User: What chemical problem does this site on the GyrI-like small molecule binding domain-containing protein pose for a minibinder?
Target: METLFPLAYTLKFMIKKRQGIDYAVMPLEGLWWADDMEHFYENKDAWKWTSMMMQPEFVTEALFAEAVAEVRKKKAPAAIDKVRLEKYAEGMCAQIMHIGPYSEEGPTVAKLHAFIDESGYEKTGKHHEIYLSDPRRAAPEKMKTVIRQPVAKR
Starting binder: PPPFLFDDDDDDYDFLFGDDDDDDDGFIVQDGNKRVVFDTLDEAIKYAKEAAKDPSNIYRDVHVSFRKNNGGEPFPSIAYRLGSLILILIPN

Backbone model:
């Protein structure tokens, strides 16, 4: 969070200045997984996670490297050297909106998983969340989070 | 400056509210500003995959949802992420 947003804004401002293109910074996303995916939802203490943010296709490696240098110079976030610019594909996913605090996601996830099972699909990849609300600004009961699960047909 | 860019019209990310009782069966493909409705899931999927390749779709993240009227309750839908460019933190 403290690393990705400064970088994304630096890229946005560089591109606006150089190319005249003004775009919205996309929401923060999270990927979650564990070594034992069979028991993933039962053992939250074993969860691993990371953050990502979508970028428009015209962000180049050269622009990324310049933005990293600028952010390092101005803020020097601890994780700046752990950020990569990558292509990311999940293929087909099922998803559902969760409205409310993160602690209440259980029933929403169960609804999504039932839909997946009833549709003849199985879960693949990592649990994925897209954060549409700023938790520092939004009331907990009004927060919106997309819960996304990659799937494959059985 | 806030670390997130959210606005109060987050409702633009609502995909489709539906329930099993309503018969409004269209499949909606959303690729940013554009919405197209299809009669079948197969047609929607074919369109979504082509939309993800369109140069004007700068994010390569396309949603396919069921169109339903149900009083605003969230309902599961489908999405495709076919090769988005991302900033990602490498985990420890």
């Amino acid at each position: 969070m403290e690393t990705l947003f400064p970088l994304a804004y630096t890229l946005k401002f560089m591109i606006k200045k150089r190319q005249g293109i003004d775009y919205a910074v996309m929401p923060l996303e999270g990927l979650w997984w564990a070594d034992d995916m069979e028991h993933f939802y039962e053992n939250k203490d074993a969860w691993k996670w990371t953050s990502m943010m979508m970028q428009p296709e015209f962000v180049t490696e050269a622009l990324f490297a310049e933005a990293v240098a600028e952010v390092r110079k101005k803020k020097a976030p601890a994780a700046i050297d752990k950020v990569r610019l990558e292509k990311y594909a999940e293929g087909m996913c099922a998803q559902i909106m969760h409205i409310g605090p993160y602690s209440e996601e259980g029933p929403t996830v169960a609804k999504l998983h039932a839909f997946i099972d009833e549709s003849g699909y199985e879960k693949t990849g990592k649990h994925h969340e897209i954060y549409l609300s700023d938790p520092r600004r939004a009331a907990p009961e009004k927060m919106k989070t997309v819960i996304r699960q990659p799937v494959a047909k059985r | 400056p806030p670390p997130f860019l959210f606005d109060d019209d987050d409702d633009d990310y609502d995909f489709l509210f539906g329930d099993d009782d309503d018969d409004d069966d269209g499949f909606i493909v959303q690729d940013g500003n554009k919405r197209v409705v299809f009669d079948t899931l197969d047609e929607a999927i074919k369109y979504a995959k082509e939309a993800a390749k369109d140069p004007s779709n700068i994010y390569r993240d396309v949603h396919v949802s069921f169109r339903k009227n149900n009083g605003g309750e969230p309902f599961p839908s489908i999405a495709y992420r076919l090769g988005s460019l991302i900033l990602i933190l490498i985990p420890n």

Advisor: The site mixes strand backbone, oily side chains and charges, so a binder must satisfy polar groups while covering nonpolar ones. All structures and outcomes here come from computation, not experiment.

User: The starting design is our baseline. Binder Ile86, in a long strand, touches target Met52, Met53, Glu86 and Tyr88. Could valine in its place boost binding?

Advisor: No, predicted binding stays level. Valine keeps the backbone bond to target Glu86 and most of the packing, apparently enough.

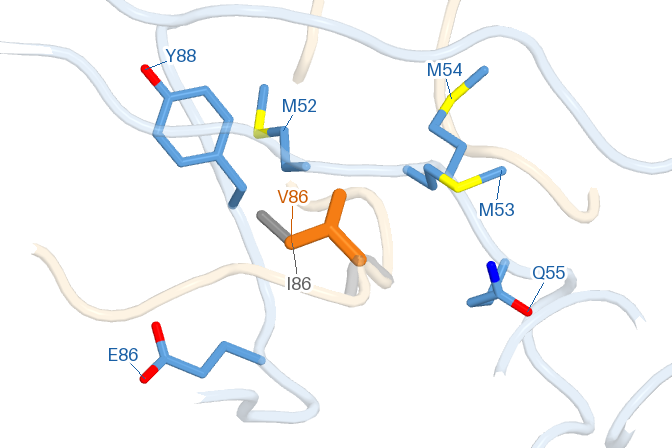
Valine in place of Ile86 near target Met52 and Tyr88, with the old side chain gray, the new orange and the target blue. Each close-up shows one of several predicted models, with close polar atoms joined by dashes; the description keeps to bonds found in a majority of the models.

User: Would valine in place of binder Phe4, a loop residue against target Met1, Leu28 and Pro135, be a gain or a loss?

Advisor: Neither, as modelled. Valine only grazes target Asp134, so the ring seems dispensable.

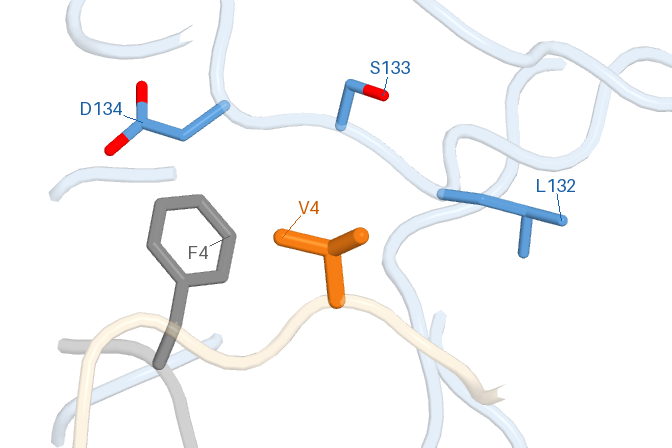
Valine in place of Phe4, near target Ser133 and Asp134.

User: Binder Pro3 has no steady contact. Does aspartate there strengthen binding?

Advisor: No, predicted binding matches the baseline. Aspartate nears the like charge of target Glu2, which this loop apparently tolerates.

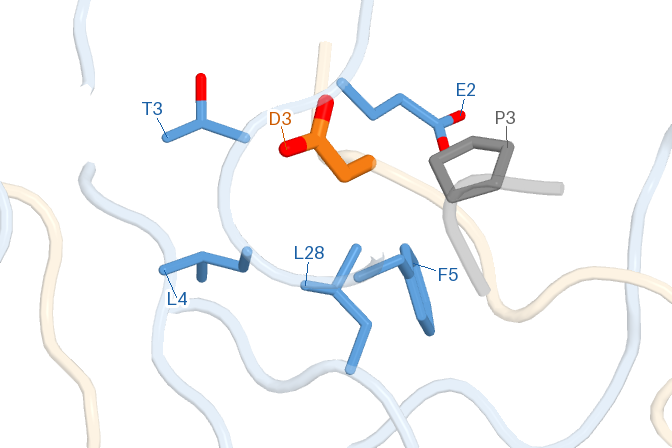
Aspartate in place of Pro3, near target Glu2.

User: Binder Leu87 nestles among target Leu7, Ala8, Leu11, Gln55, Phe64 and Val83. How's binding affected by aspartate there?

Advisor: Negatively, the prediction says. Aspartate abandons that pocket and the backbone bond to target Met53, instead forming a salt bridge with target Arg84. Burying a charge is costly, which probably displaces the strand.

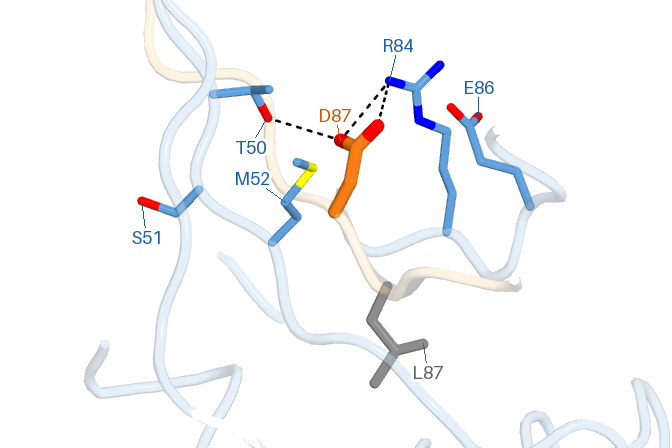
Aspartate in place of Leu87, near target Met52, Arg84 and Glu86.

User: Binder His63 hydrogen-bonds to target Gln95. Classify the serine mutant as affinity-enhancing, affinity-reducing or neutral.

Advisor: Neutral, as computed. Serine hardly reaches the glutamine, suggesting that bond adds little.

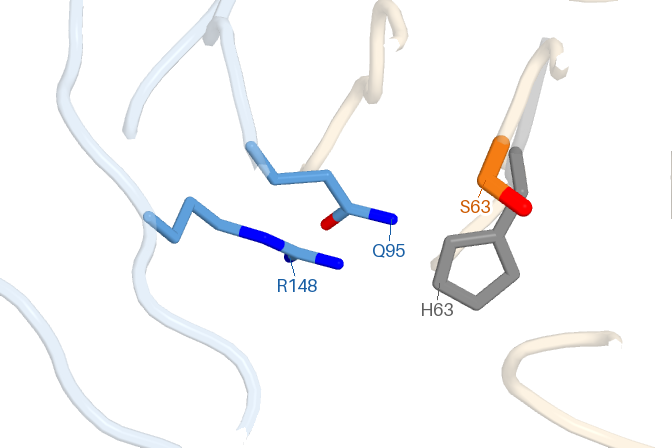
Serine in place of His63, near target Gln95.

User: Binder Tyr13 touches target Leu132, binder Asp61 pairs with target Arg148, and binder Pro76 touches target Ile96 and Phe115. Could aspartate, serine and leucine, respectively, boost binding?

Advisor: No, they likely reduce it. Aspartate loses contact, serine loses the salt bridge, and leucine trades target Ile96 for Ala94 and Tyr121. Any of these could be responsible.

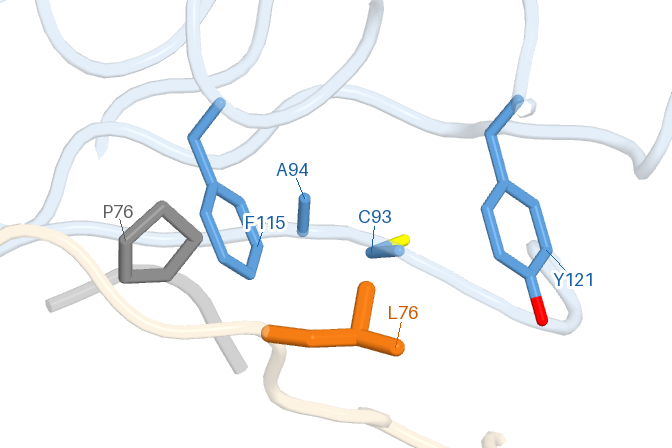
Leucine in place of Pro76, near target Ala94, Phe115 and Tyr121.

User: Take tryptophan in place of binder Pro3, isoleucine in place of its salt-bridging Asp61, and glutamate in place of its Ile88, which touches target Thr50, Met52, Arg84 and Glu86. Gain or loss?

Advisor: A predicted loss. Tryptophan reaches target Phe5, but isoleucine cannot form the salt bridge, and glutamate keeps only the backbone bond to target Arg84. Their separate costs are unknown.

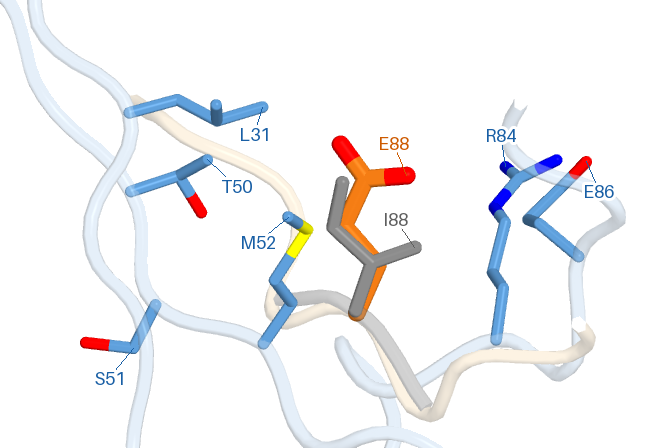
Glutamate in place of Ile88, near target Arg84 and Glu86.

User: Does leucine in place of that same Ile88, alone, strengthen binding?

Advisor: No, computed binding matches the baseline. The packing goes while the backbone bond stays, so the backbone may matter more here.

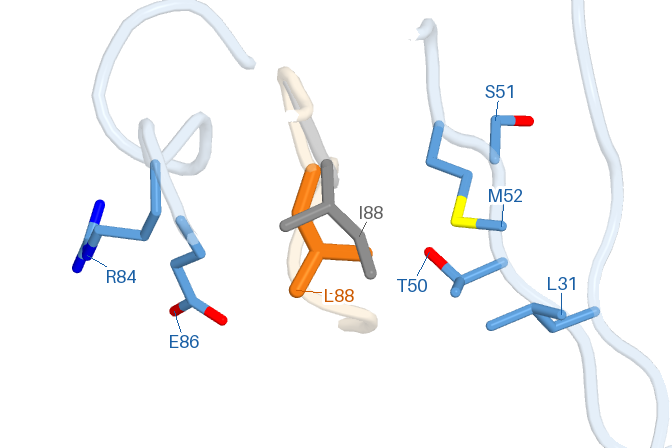
Leucine in place of Ile88, near target Met52 and Arg84.

User: In the binder's loops, Ile58 touches target Pro56 and Phe58, Arg60 touches target Glu57, and Ile90 touches target Lys82 and Arg84. How's binding affected by proline, histidine and glutamate, respectively?

Advisor: It isn't, really, in the model. Histidine hydrogen-bonds to target Glu57 and glutamate pairs with target Arg84, while proline loses target Phe58. Gains and losses may cancel.

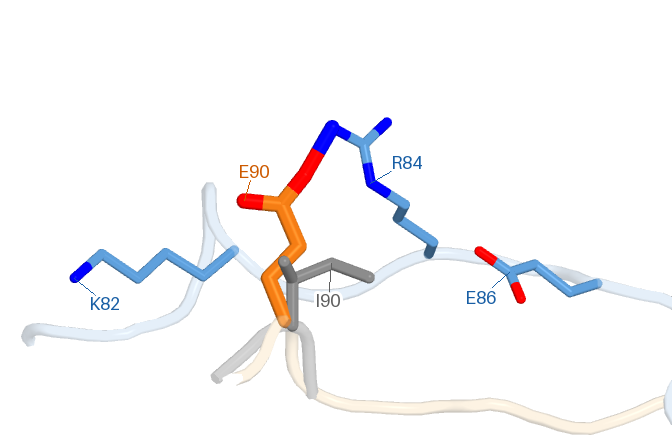
Glutamate in place of Ile90, near target Lys82 and Arg84.

User: Classify serine in place of binder Ile88, the residue lying against target Met52 and Glu86.

Advisor: Neutral, by prediction. Serine keeps the backbone bond and hydrogen-bonds to target Glu86. Like leucine, it suggests isoleucine's packing is optional.

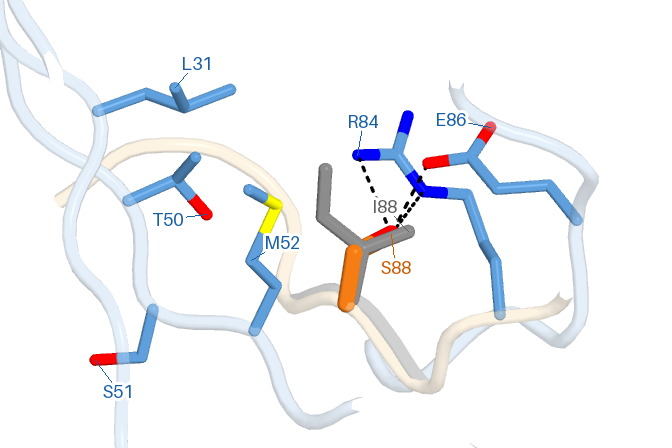
Serine in place of Ile88, near target Arg84 and Glu86.

User: Binder Ala79 touches target Gln95 and bonds to the backbone of target Cys93. Could glycine boost binding?

Advisor: No, binding likely stays level. The backbone bond survives, perhaps explaining the tolerance. Binder Asp61 loses its salt bridge, so that pairing is apparently not essential.

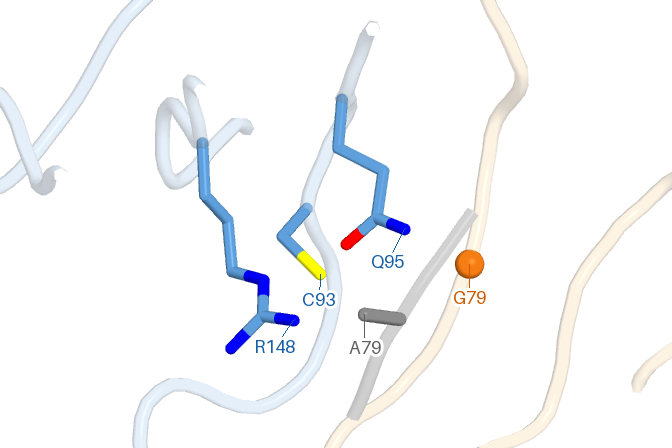
Glycine in place of Ala79, near target Cys93 and Gln95.

User: Consider glutamate in place of binder Asp61, which pairs with target Arg148, serine in place of that Ala79, and isoleucine in place of binder Tyr80, which touches target Met92. Gain or loss?

Advisor: A predicted gain, and this mutant becomes the baseline. Glutamate keeps the salt bridge, serine adds a hydrogen bond to the same arginine, and isoleucine only brushes the target. Elsewhere, binder Phe75 meets target Phe115. Better polar pairing around the arginine may help, but no replacement is isolated.

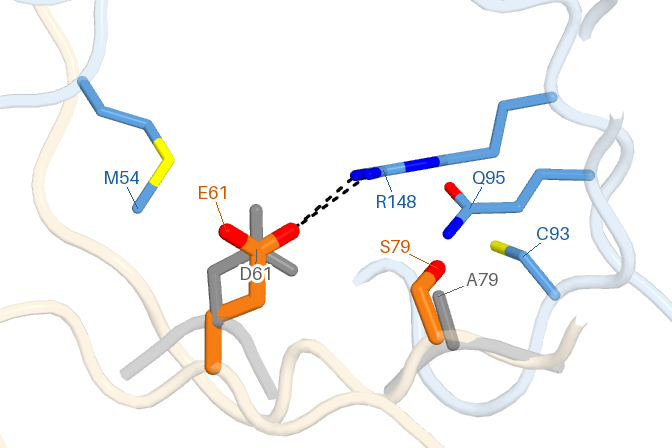
Serine in place of Ala79 and glutamate in place of Asp61, near target Met54, Cys93 and Arg148.

User: Binder Lys49 has no steady contact, its Pro76 now touches target Ile96, Leu112 and Phe115, and its Ser84 bonds to target Tyr88's backbone. Do glutamate, isoleucine and alanine, respectively, strengthen binding?

Advisor: No, predicted binding weakens. Glutamate makes no steady contact, and alanine keeps the bond and adds target Met54. Isoleucine loses target Leu112, while neighboring binder Phe75 leaves target Phe115. Proline may shape this loop, though it is never replaced alone.

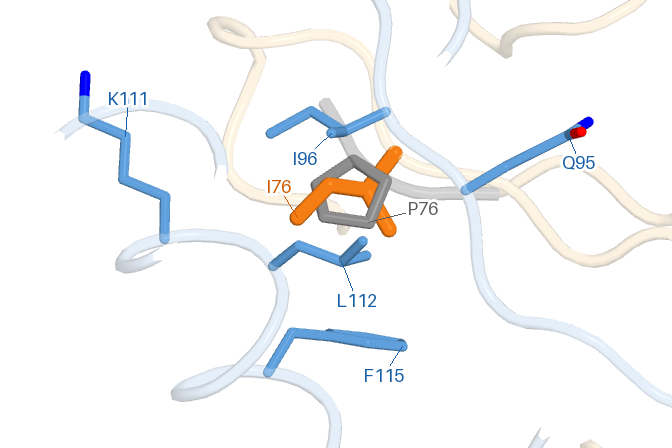
Isoleucine in place of Pro76, near target Ile96, Leu112 and Phe115.

User: How's binding affected by histidine alone in place of binder Arg60, which rests against target Glu57?

Advisor: Positively, as modelled, so it joins the baseline. Histidine hydrogen-bonds to that glutamate, and binder Gly83 gains a backbone bond to target Tyr88. The shorter side chain may fit better. Its earlier neutral showing came with other replacements and a different baseline.

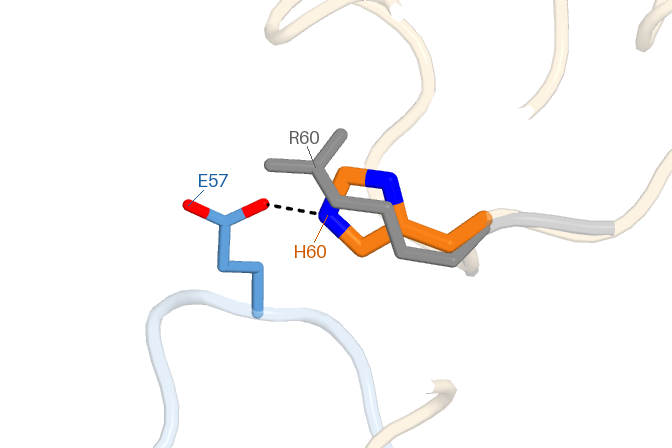
Histidine in place of Arg60, near target Glu57.

User: Binder Phe4 now grazes target Phe5, its Glu61 contacts target Met54 and Arg148, and its Phe66 touches target Phe115. Classify the mutant with lysine, glycine and threonine, respectively.

Advisor: Strongly affinity-reducing, by prediction. Lysine makes a hydrogen bond involving backbone with target Tyr9, but glycine and threonine lose their contacts, and the binder's bonds to target Glu57 vanish. These losses plausibly add up.

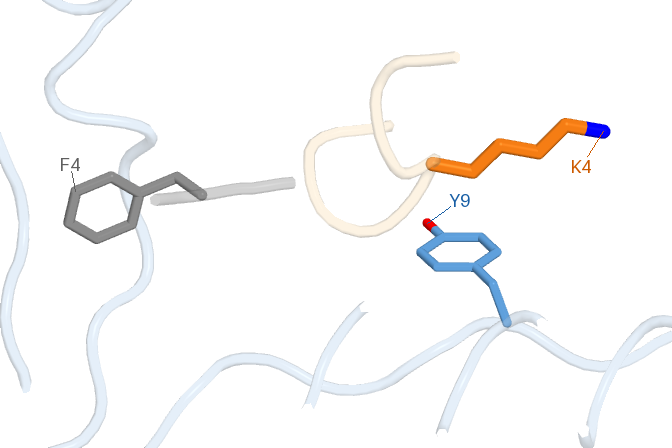
Lysine in place of Phe4, near target Tyr9.

User: Binder Phe6 touches target Asp134, its Pro74 touches target Met97, and its Ser79 hydrogen-bonds to target Arg148. Could tyrosine, methionine and tryptophan, respectively, boost binding?

Advisor: No, they likely reduce it greatly. Tyrosine loses contact, methionine adds target Ile99, and tryptophan lies against target Gln95 and Arg148 without serine's hydrogen bond. Its bulk may crowd a spot that accepts glycine, alanine and serine, though the other replacements could contribute.

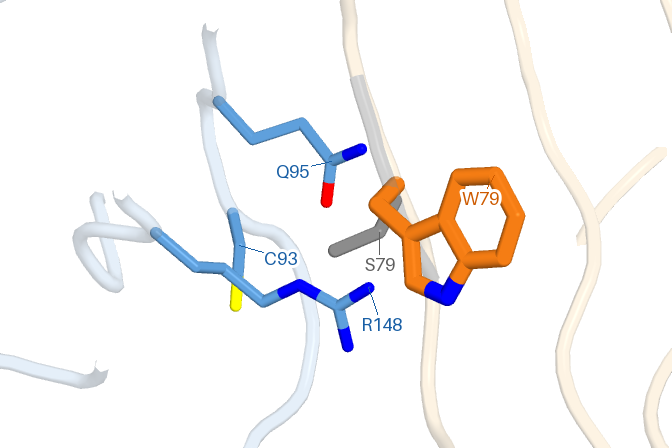
Tryptophan in place of Ser79, near target Gln95 and Arg148.

User: Would glutamate in place of binder Phe75, which rests on target Phe115, be a gain or a loss?

Advisor: A predicted loss. Glutamate forms a salt bridge with target Lys111, but that probably cannot repay the lost aromatic contact, since water competes for surface charges.

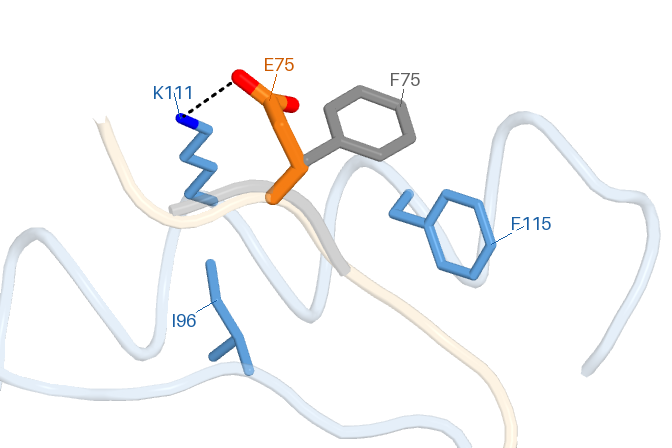
Glutamate in place of Phe75, near target Lys111 and Phe115.

User: Which design comes out best?

Advisor: The one carrying His60, Glu61, Ser79 and Ile80. It is predicted to bind far better than the start, with a confidently modelled interface.
Final binder: PPPFLFDDDDDDYDFLFGDDDDDDDGFIVQDGNKRVVFDTLDEAIKYAKEAAKDPSNIYHEVHVSFRKNNGGEPFPSISIRLGSLILILIPN

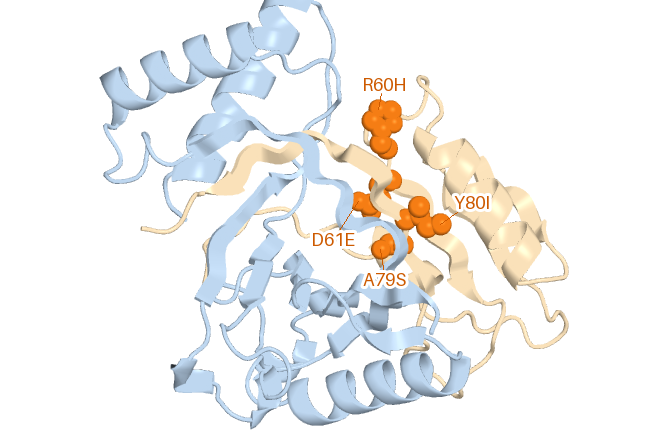
The final complex, with the target pale blue, the binder pale orange and the changed side chains as orange spheres.

User: What does this target want from a binder?

Advisor: The predictions favor an extended binder strand, roughly positions 77 to 89, pairing its backbone with the target's strands. Along it, they favor nonpolar leucine at 87 for the pocket around target Leu11 and Phe64, and aromatic Phe75 against target Phe115. Histidine at 60 suits target Glu57.

Less certainly, since the evidence comes from combined replacements, they favor an acid at 61 and a small hydroxyl at 79 beside target Arg148, along with keeping binder Phe66 and Pro76. Binder positions 3, 4, 63, 86 and 88 tolerate the single replacements tried.

The predictions argue against trading the nonpolar contacts at 75 or 87 for charges, even when a salt bridge forms, and tentatively against bulk at 79.